Antibody Fv variants against a bacterial S4 domain protein

The surface this antibody Fv covers on a bacterial S4 domain protein takes in a helix, the basic loop before it and a neighbouring strand, mixing nonpolar side chains with polar and charged ones. All structures and binding effects described here come from computation, not experiment.

Target: MRLDKFLKLYRIIKRRTLAQQACDDGFVLVNGRPAKSGKELSQNDEVTVNFTQAGNRVRVKILRLRDGNVVSPEDISVTEEKLQ

Starting Fv: VH: QVQLVQSGAEVKKPGSSVKVSCKASGGTSIILLLSWVRQAPGQGLEWMGWIDRLQDKTNYAQKFQGRVIITADESSNTAYMELNSLKSEDTAVYYCAKPRRPKDGEQGYHFKNGLEIWGQGTMVTVSS VL: DIVLTQTPLSLPVSLGDQASISCRSSQSLLGSDGNTYLHWYLQKPGQSPKLLIYKVSNRASGVPDRFSGSGSGTDFTLKISRVEAEDLGVYFCSQGLIRGTATFGAGTKLELK

Structure prediction before any mutation:
Amino acid sequence: MRLDKFLKLYRIIKRRTLAQQACDDGFVLVNGRPAKSGKELSQNDEVTVNFTQAGNRVRVKILRLRDGNVVSPEDISVTEEKLQ
Amino acid sequence: QVQLVQSGAEVKKPGSSVKVSCKASGGTSIILLLSWVRQAPGQGLEWMGWIDRLQDKTNYAQKFQGRVIITADESSNTAYMELNSLKSEDTAVYYCAKPRRPKDGEQGYHFKNGLEIWGQGTMVTVSS
Amino acid sequence: DIVLTQTPLSLPVSLGDQASISCRSSQSLLGSDGNTYLHWYLQKPGQSPKLLIYKVSNRASGVPDRFSGSGSGTDFTLKISRVEAEDLGVYFCSQGLIRGTATFGAGTKLELK
């Protein structure tokens, strides 16, 4: 599953085009490294979104990766923290 | 390089409203973070507010609370600043601006990093 | 609110002179991340502001090395080692410490004697 599709489907970023731009602008990391919107994700990858202006970070661990557009909250583990 | 292109000059009467547009030019670039700054003739720069489209947040300077509305149109990659209840003191050039792109070792976009890309400005004249 | 006080408000120079512009903040601009969020802009006549120096001492892209920034805490300086005609205009300091709020100094007009 592409990173930009993942971010949209799991409602981390509301629109795929915004997710693509967030990757291009350096808001998104995969396993601690900046990632392009087209990166293919795998089970156990950690996706981090640094909402730097809003002042929070969302870390998403992929527990189960599905094919298609139907997802479950149980597919991921989400941690949110305040940035200073 | 991405450019910010603003709508044209406007002449308004006191008590009316103005809505200035700001569009990113340059392929598929989308405005995620945008700030609005104004400058009265012969005066300094005054921050008005910002929009964060990733988190659907806005923040306005206290002076403009209740009079300014900053929005973005998802379909056209265009942001807007609306200023209501115009007064003669609102005569100014209005700028949109984007934050500096982060460098290696910096953690993402933030307005605290400075404003790198500015629109050409929109003159708004408020006169009776 | 953070107040930025620039001095001088007008700086007459000859081409080739060294120029020095001061910005003083009403409170420290040191963030909890160890960065100091003080920036400098140049606005030439009839143009939009242009980012010149970010975070005290970092030159923005395309800014010549004759521009340098220094300072810490509340006291900051912009220096031009040899003024050229293209450097004339109004210089603003700005802070970005508070989330998304920005404060600008009143400006310093660099102009020919």
């Amino acid at each position: 599953m592409r990173l930009d599709k993942f971010l949209k489907l799991y409602r981390i970023i509301k629109r795929r085009t915004l997710a693509q731009q967030a990757c291009d602008d350096g808001f998104v990391l995969v396993n601690g490294r900046p990632a392009k919107s087209g990166k293919e994700l795998s089970q156990n990858d950690e996706v981090t979104v640094n909402f730097t202006q809003a002042g929070n970070r969302v870390r998403v661990k992929i527990l189960r990766l599905r094919d298609g557009n139907v997802v479950s909250p149980e597919d991921i583990s989400v941690t949110e923290e305040k940035l200073q | 390089q991405v450019q910010l292109v603003q709508s044209g000059a406007e002449v308004k009467k006191p008590g009316s409203s103005v809505k200035v547009s700001c569009k990113a030019s340059g392929g598929t670039s989308i405005i995620l973070l945008l700030s609005w700054v104004r400058q009265a003739p012969g005066q300094g720069l005054e921050w008005m507010g910002w929009i964060d489209r990733l988190q659907d947040k806005t923040n306005y300077a206290q002076k403009f609370q209740g009079r300014v509305i900053i929005t973005a149109d998802e379909s056209s990659n265009t942001a807007y600043m609306e200023l209501n209840s115009l007064k003669s003191e609102d005569t100014a050039v209005y700028y949109c601006a984007k934050p500096r792109r982060p460098k290696d070792g910096e953690q993402g976009y933030h307005f605290k990093n400075g404003l790198e890309i500015w629109g050409q400005g929109t003159m708004v004249t408020v006169s009776s | 609110d953070i107040v930025l006080t620039q001095t001088p408000l007008s700086l007459p120079v000859s081409l080739g002179d060294q120029a020095s512009i001061s910005c003083r903040s009403s409170q420290s601009l040191l963030g909890s991340d160890g960065n100091t969020y003080l920036h400098w802009y140049l606005q030439k006549p009839g143009q939009s502001p242009k980012l010149l120096i970010y975070k005290v001492s970092n030159r923005a892209s395309g800014v010549p090395d004759r521009f340098s920034g220094s300072g810490s805490g509340t006291d900051f300086t912009l220096k031009i080692s040899r003024v050229e005609a293209e450097d004339l205009g109004v210089y603003f300091c700005s802070q970005g410490l508070i989330r998304g709020t920005a404060t600008f100094g009143a400006g310093t007009k660099l102009e020919l004697k």

Numbering runs sequentially along each chain. Binder residues are marked VH or VL, and unmarked residues are the target's. Initially, CDR-H1 and CDR-H2 cover L18, A22 and F27, while CDR-H3 reaches T52 and Q53. Each variant is compared with the reference, the best design up to that point.

VH H110N, in CDR-H3, is predicted to stabilize the complex. The histidine rests against T52 and Q53. Asparagine keeps that contact and adds a hydrogen bond to the T52 backbone, which its small amide may be better placed to reach. Framework residue VH E74 also gains a hydrogen bond to T17. This variant becomes the reference.

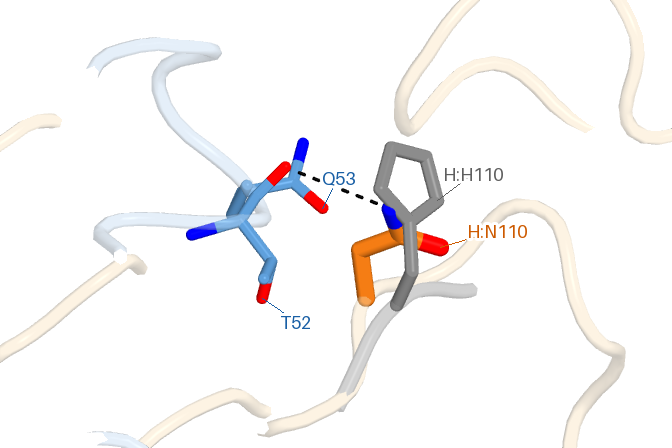
VH H110N beside T52 and Q53, with the old side chain gray, the new one orange and target residues blue. These views use one predicted model apiece and draw its polar contacts as dashes; some don't hold up in repeat predictions, and the text doesn't count them.

VH L54F, N110F and F111W together bring a large predicted loss. In the reference, VH L54 of CDR-H2 lies against L18, A22, F27 and F51, while the other two residues hydrogen-bond to T52 and Q53. The variant cannot be placed reliably on the target. Every side chain grows, so crowding is plausible, but no single substitution can be blamed.

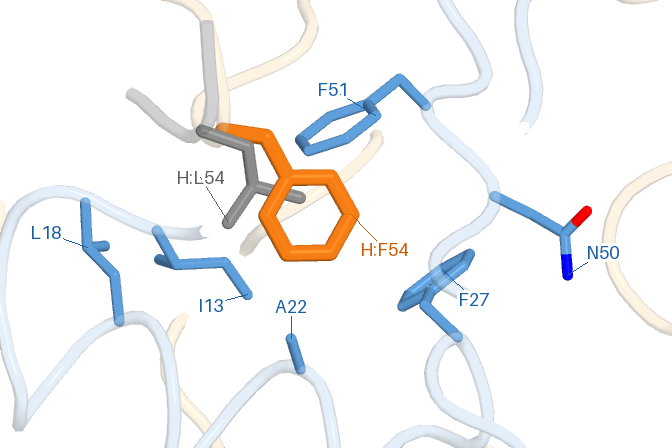
VH L54F with I13, L18, A22, F27, N50 and F51.

The combination of VH L33F, F111L and K112A comes out ahead in the prediction. In CDR-H1, VH L33 touches Q53, whereas phenylalanine spreads across F27, F51, T52 and Q53 as the Fv shifts. VH L111 gives up a backbone hydrogen bond to Q53 and meets N50, and VH position 112 stays peripheral. The broader aromatic contact may help, though its share is not isolated. All three substitutions enter the reference.

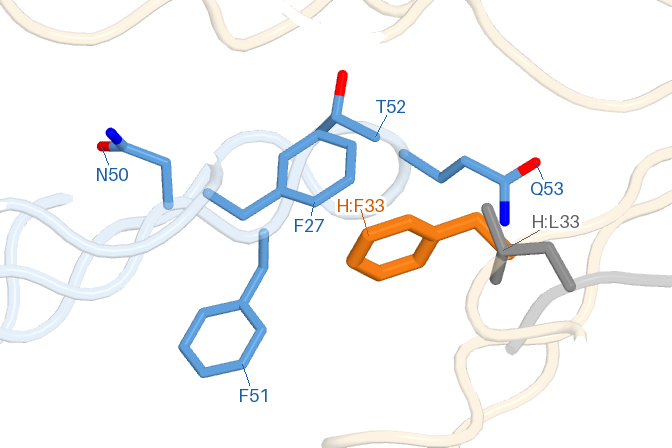
VH L33F with F27, N50, F51, T52 and Q53.

VH G108L, in CDR-H3, is predicted to destabilize the complex severely. The glycine only grazes L29 and N50. Leucine makes real contact with N50, but VH L111 loses its own, and VH F33 and VH P99 leave T52. The loop may need glycine's small size or backbone freedom here, so the reference keeps it.

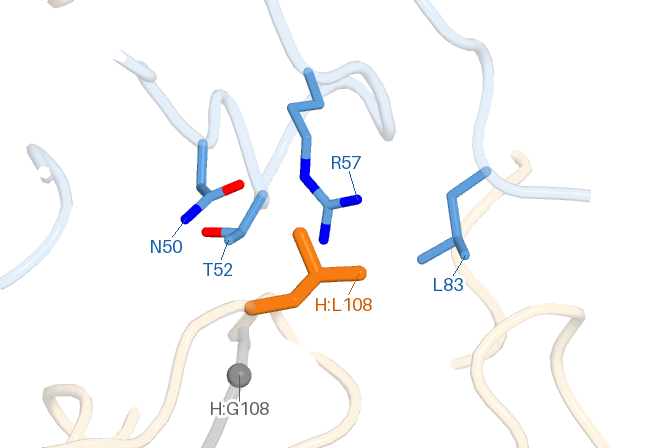
VH G108L near N50, T52, R57 and L83, with the old binder overlaid on the new pose.

With VH P102M, the design is predicted to bind much worse. This CDR-H3 proline sits against G26 and F27, while methionine merely brushes D25 and T52. The Fv moves, and VH S35 loses a hydrogen bond to Q53. The proline ring probably braces the loop as well as providing contact, and it stays.

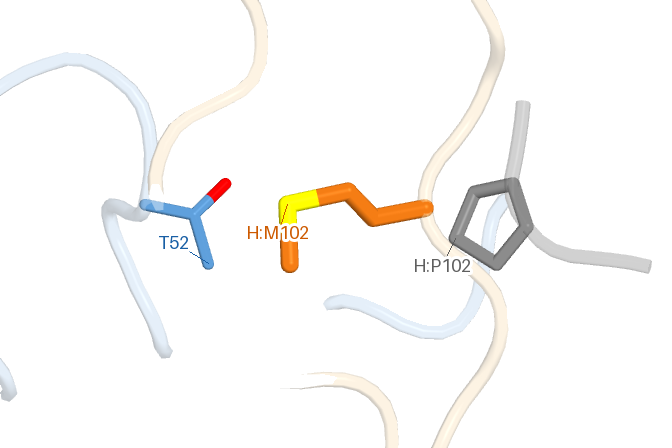
VH P102M near T52, with the old binder overlaid on the new pose.

VH L32D, in CDR-H1, is predicted to boost binding. Leucine covers L18, Q21, A22 and F27. Aspartate gives up those contacts and lies near the like-charged D25, so local chemistry does not explain the gain. The cause may be the accompanying shift of the Fv, which brings VH I30 onto L18 and both VH F33 and VH D52 onto A54. This variant is the new reference.

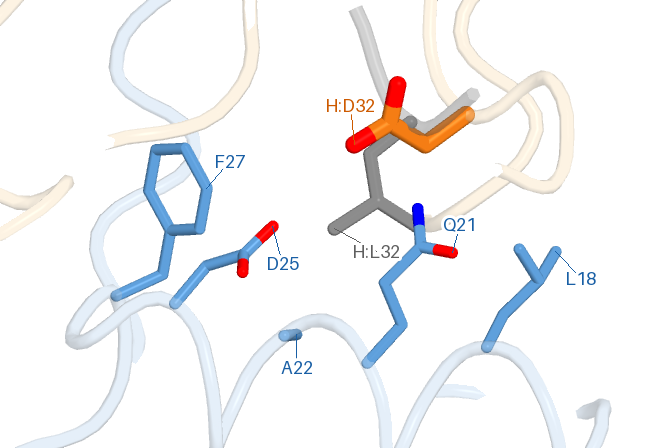
VH L32D with L18, Q21, A22, D25 and F27.

VH I30L leaves predicted binding essentially unchanged. Both CDR-H1 side chains touch L18, and the backbone hydrogen bond to Q21 persists, as suits a swap between isomers. Leucine also reaches T17, without evident benefit, and the reference retains isoleucine.

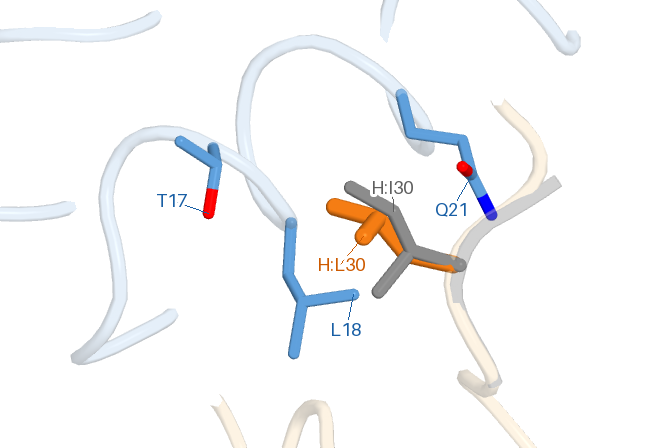
VH I30L with T17, L18 and Q21.

VH R53K, in CDR-H2, comes out level in the prediction. Arginine sits near the like-charged R15, while lysine keeps the charge but only skims L18. Neighbouring VH L54 gains contact with I13 and a backbone hydrogen bond to K14. These apparently favorable changes bring no net gain, and the reference stands.

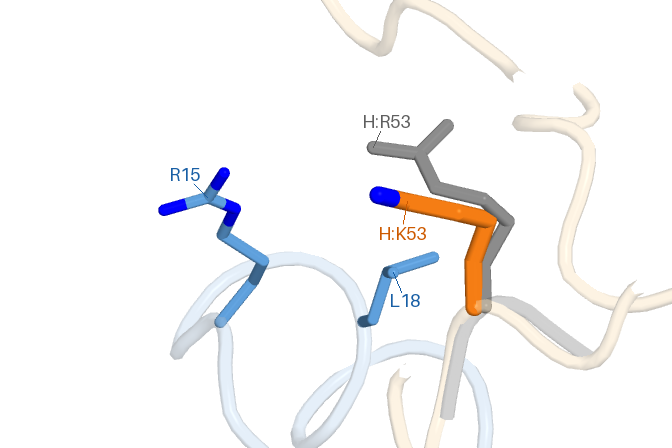
VH R53K with R15 and L18.

Combining VH Q55D, VH Q107G and VL R99Y is predicted to diminish binding sharply. In the reference, VH Q55 touches F51 and hydrogen-bonds to N56, VH Q107 rests on P34, and VL R99 makes a backbone hydrogen bond with Q84. No dependable binding geometry emerges for the variant, so which of these contacts matters is unresolved.

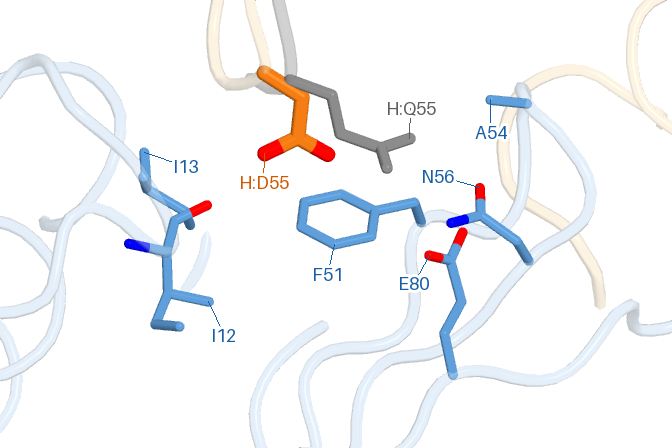
VH Q55D with I12, I13, F51, A54, N56 and E80, the variant overlaid on the earlier design's pose.

VH D56L, VH Y109V and VL L97R together make little predicted difference. Leucine replaces the salt bridges from VH D56 to K14 and R15 with simple contact against K14. Valine keeps N50 but loses the tyrosine's contacts with L29 and P34 and its backbone hydrogen bond to G26. VL R97, replacing a marginal leucine, hydrogen-bonds to the Q84 backbone. Gains and losses may cancel, and none of the three is kept.

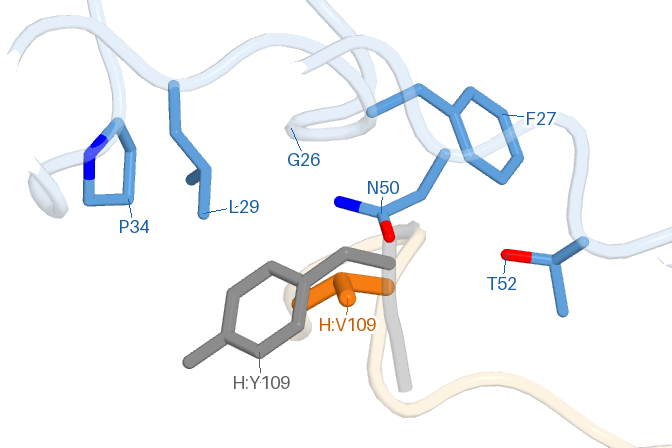
VH Y109V with G26, F27, L29, P34, N50 and T52.

The variant with VH R53D, VH G108F and VL I98T falls far behind in the prediction. VH D53 trades repulsion near R15 for a salt bridge to K14, and VL T98 gains a hydrogen bond to Q84. However, VH G108 in the current reference hydrogen-bonds through its backbone to D25, G26 and T52, and phenylalanine loses that network. Given the earlier leucine result, glycine's removal is the likeliest cause, although it is not isolated here.

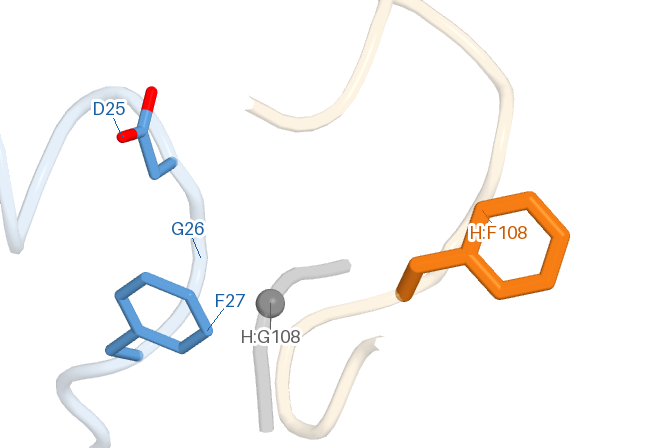
VH G108F with D25, G26 and F27.

VH D32L, R53L and Q107P are together predicted to destabilize the complex greatly. The restored VH L32 meets Q21, A22 and F27, VH L53 hardly reaches L18, and VH P107 loses the glutamine's contact with P34. The Fv shifts, undoing the contacts with L18 and A54 gained alongside VH D32. This fits a preference for aspartate there, though the other substitutions may contribute.

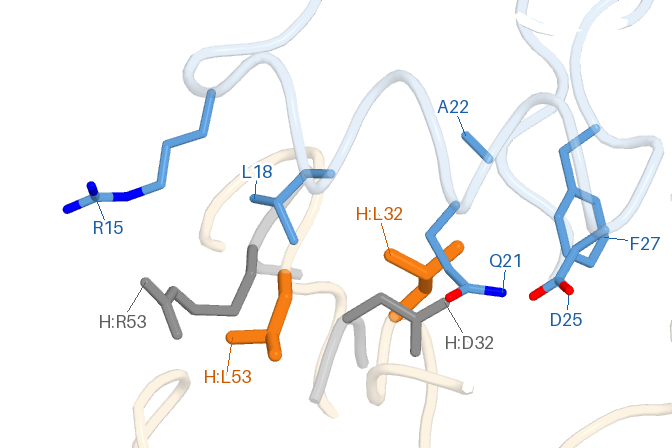
VH D32L and R53L with R15, L18, Q21, A22, D25 and F27.

VH Q55W, D56Y and R101S jointly produce a large predicted loss. The original side chains hydrogen-bond to N56, pair with K14 and R15, and pair with D25, respectively. The variant's placement is too uncertain to assign new contacts. Added aromatic bulk in CDR-H2, removal of the CDR-H3 arginine, or both could be responsible.

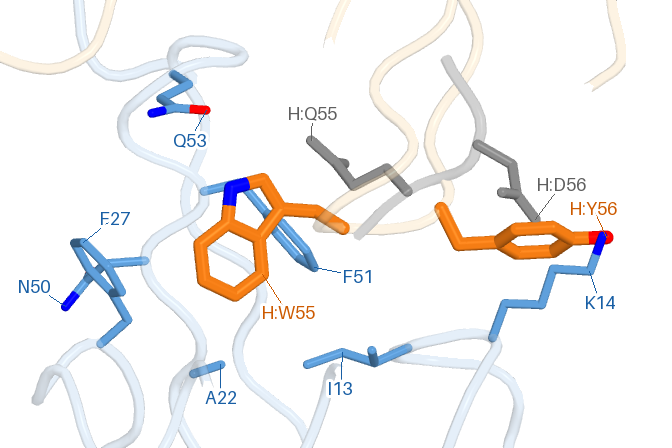
VH Q55W and D56Y with I13, K14, A22, F27, N50, F51 and Q53.

VL I98L, in CDR-L3, is predicted to be neutral. Isoleucine grazes L83 and Q84, and leucine grazes just Q84. This edge position probably has too little contact for so mild a change to matter, and the reference is unchanged.

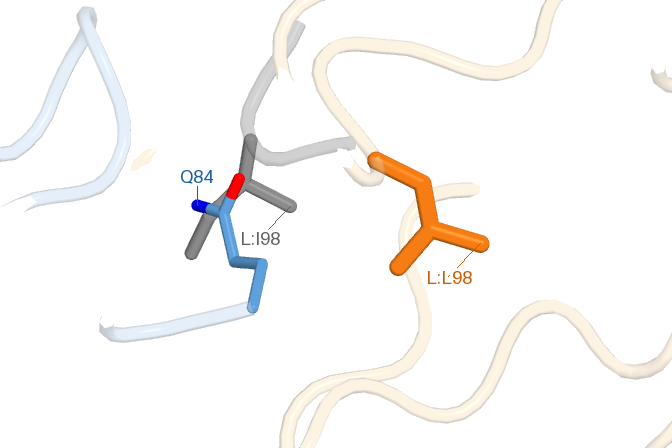
VL I98L near Q84, with the old binder overlaid on the new pose.

VH D56Q is predicted to bind about as well as the reference and is not adopted. Glutamine touches K14 but gives up the salt bridges to K14 and R15. As with leucine here, there is no apparent cost, perhaps because water competes for these charges.

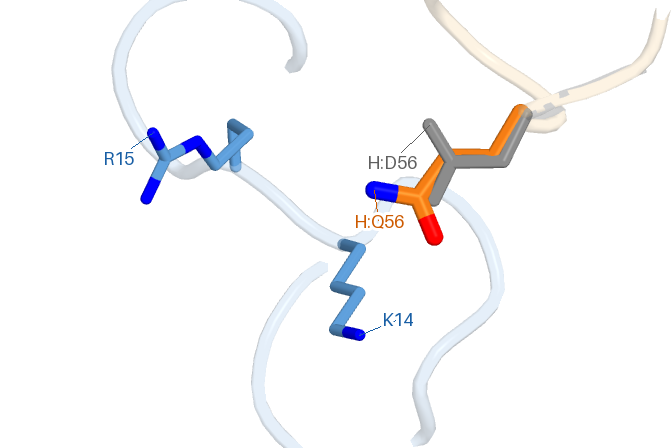
VH D56Q with K14 and R15.

The best design overall carries VH L32D, L33F, H110N, F111L and K112A. It is predicted to bind far better than the starting Fv, with a confidently modelled interface.

Final Fv: VH: QVQLVQSGAEVKKPGSSVKVSCKASGGTSIIDFLSWVRQAPGQGLEWMGWIDRLQDKTNYAQKFQGRVIITADESSNTAYMELNSLKSEDTAVYYCAKPRRPKDGEQGYNLANGLEIWGQGTMVTVSS VL: DIVLTQTPLSLPVSLGDQASISCRSSQSLLGSDGNTYLHWYLQKPGQSPKLLIYKVSNRASGVPDRFSGSGSGTDFTLKISRVEAEDLGVYFCSQGLIRGTATFGAGTKLELK

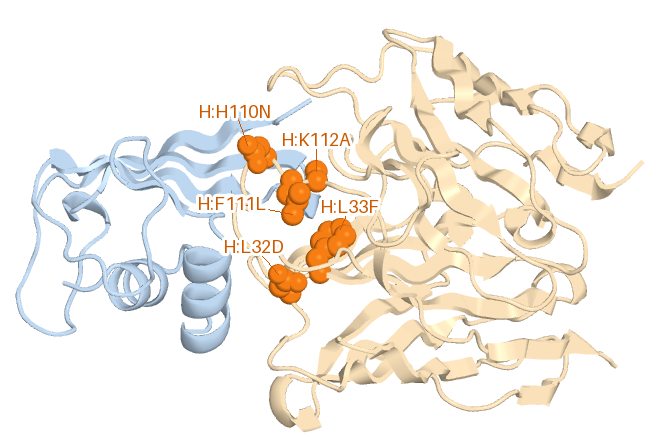
The whole final complex, with the target pale blue, the binder pale orange and side chains that differ from the start as orange spheres.

The predictions favor a VH-led interface with compact nonpolar side chains against the helix: isoleucine or leucine at VH 30 on L18, and VH L54 on L18, A22 and F51. VH F33 supplies an aromatic face to Q53 and A54, although it was only tested in combination. Aspartate is preferred to leucine at VH 32, and asparagine to histidine at VH 110, though the latter makes no notable contact in the final model.

In CDR-H3, the predictions favor VH G108, whose backbone meets D25, G26 and T52, and VH P102 against D25. VH R101, paired with D25, and VH Q55, bonded to N56, are prudent to keep, though neither was changed alone. The charge at VH 56 appears dispensable, and VH 53 and VL 98 tolerate conservative substitutions. The predictions argue against bulk at VH 108, replacing the VH 102 proline, and introducing several large aromatics at once.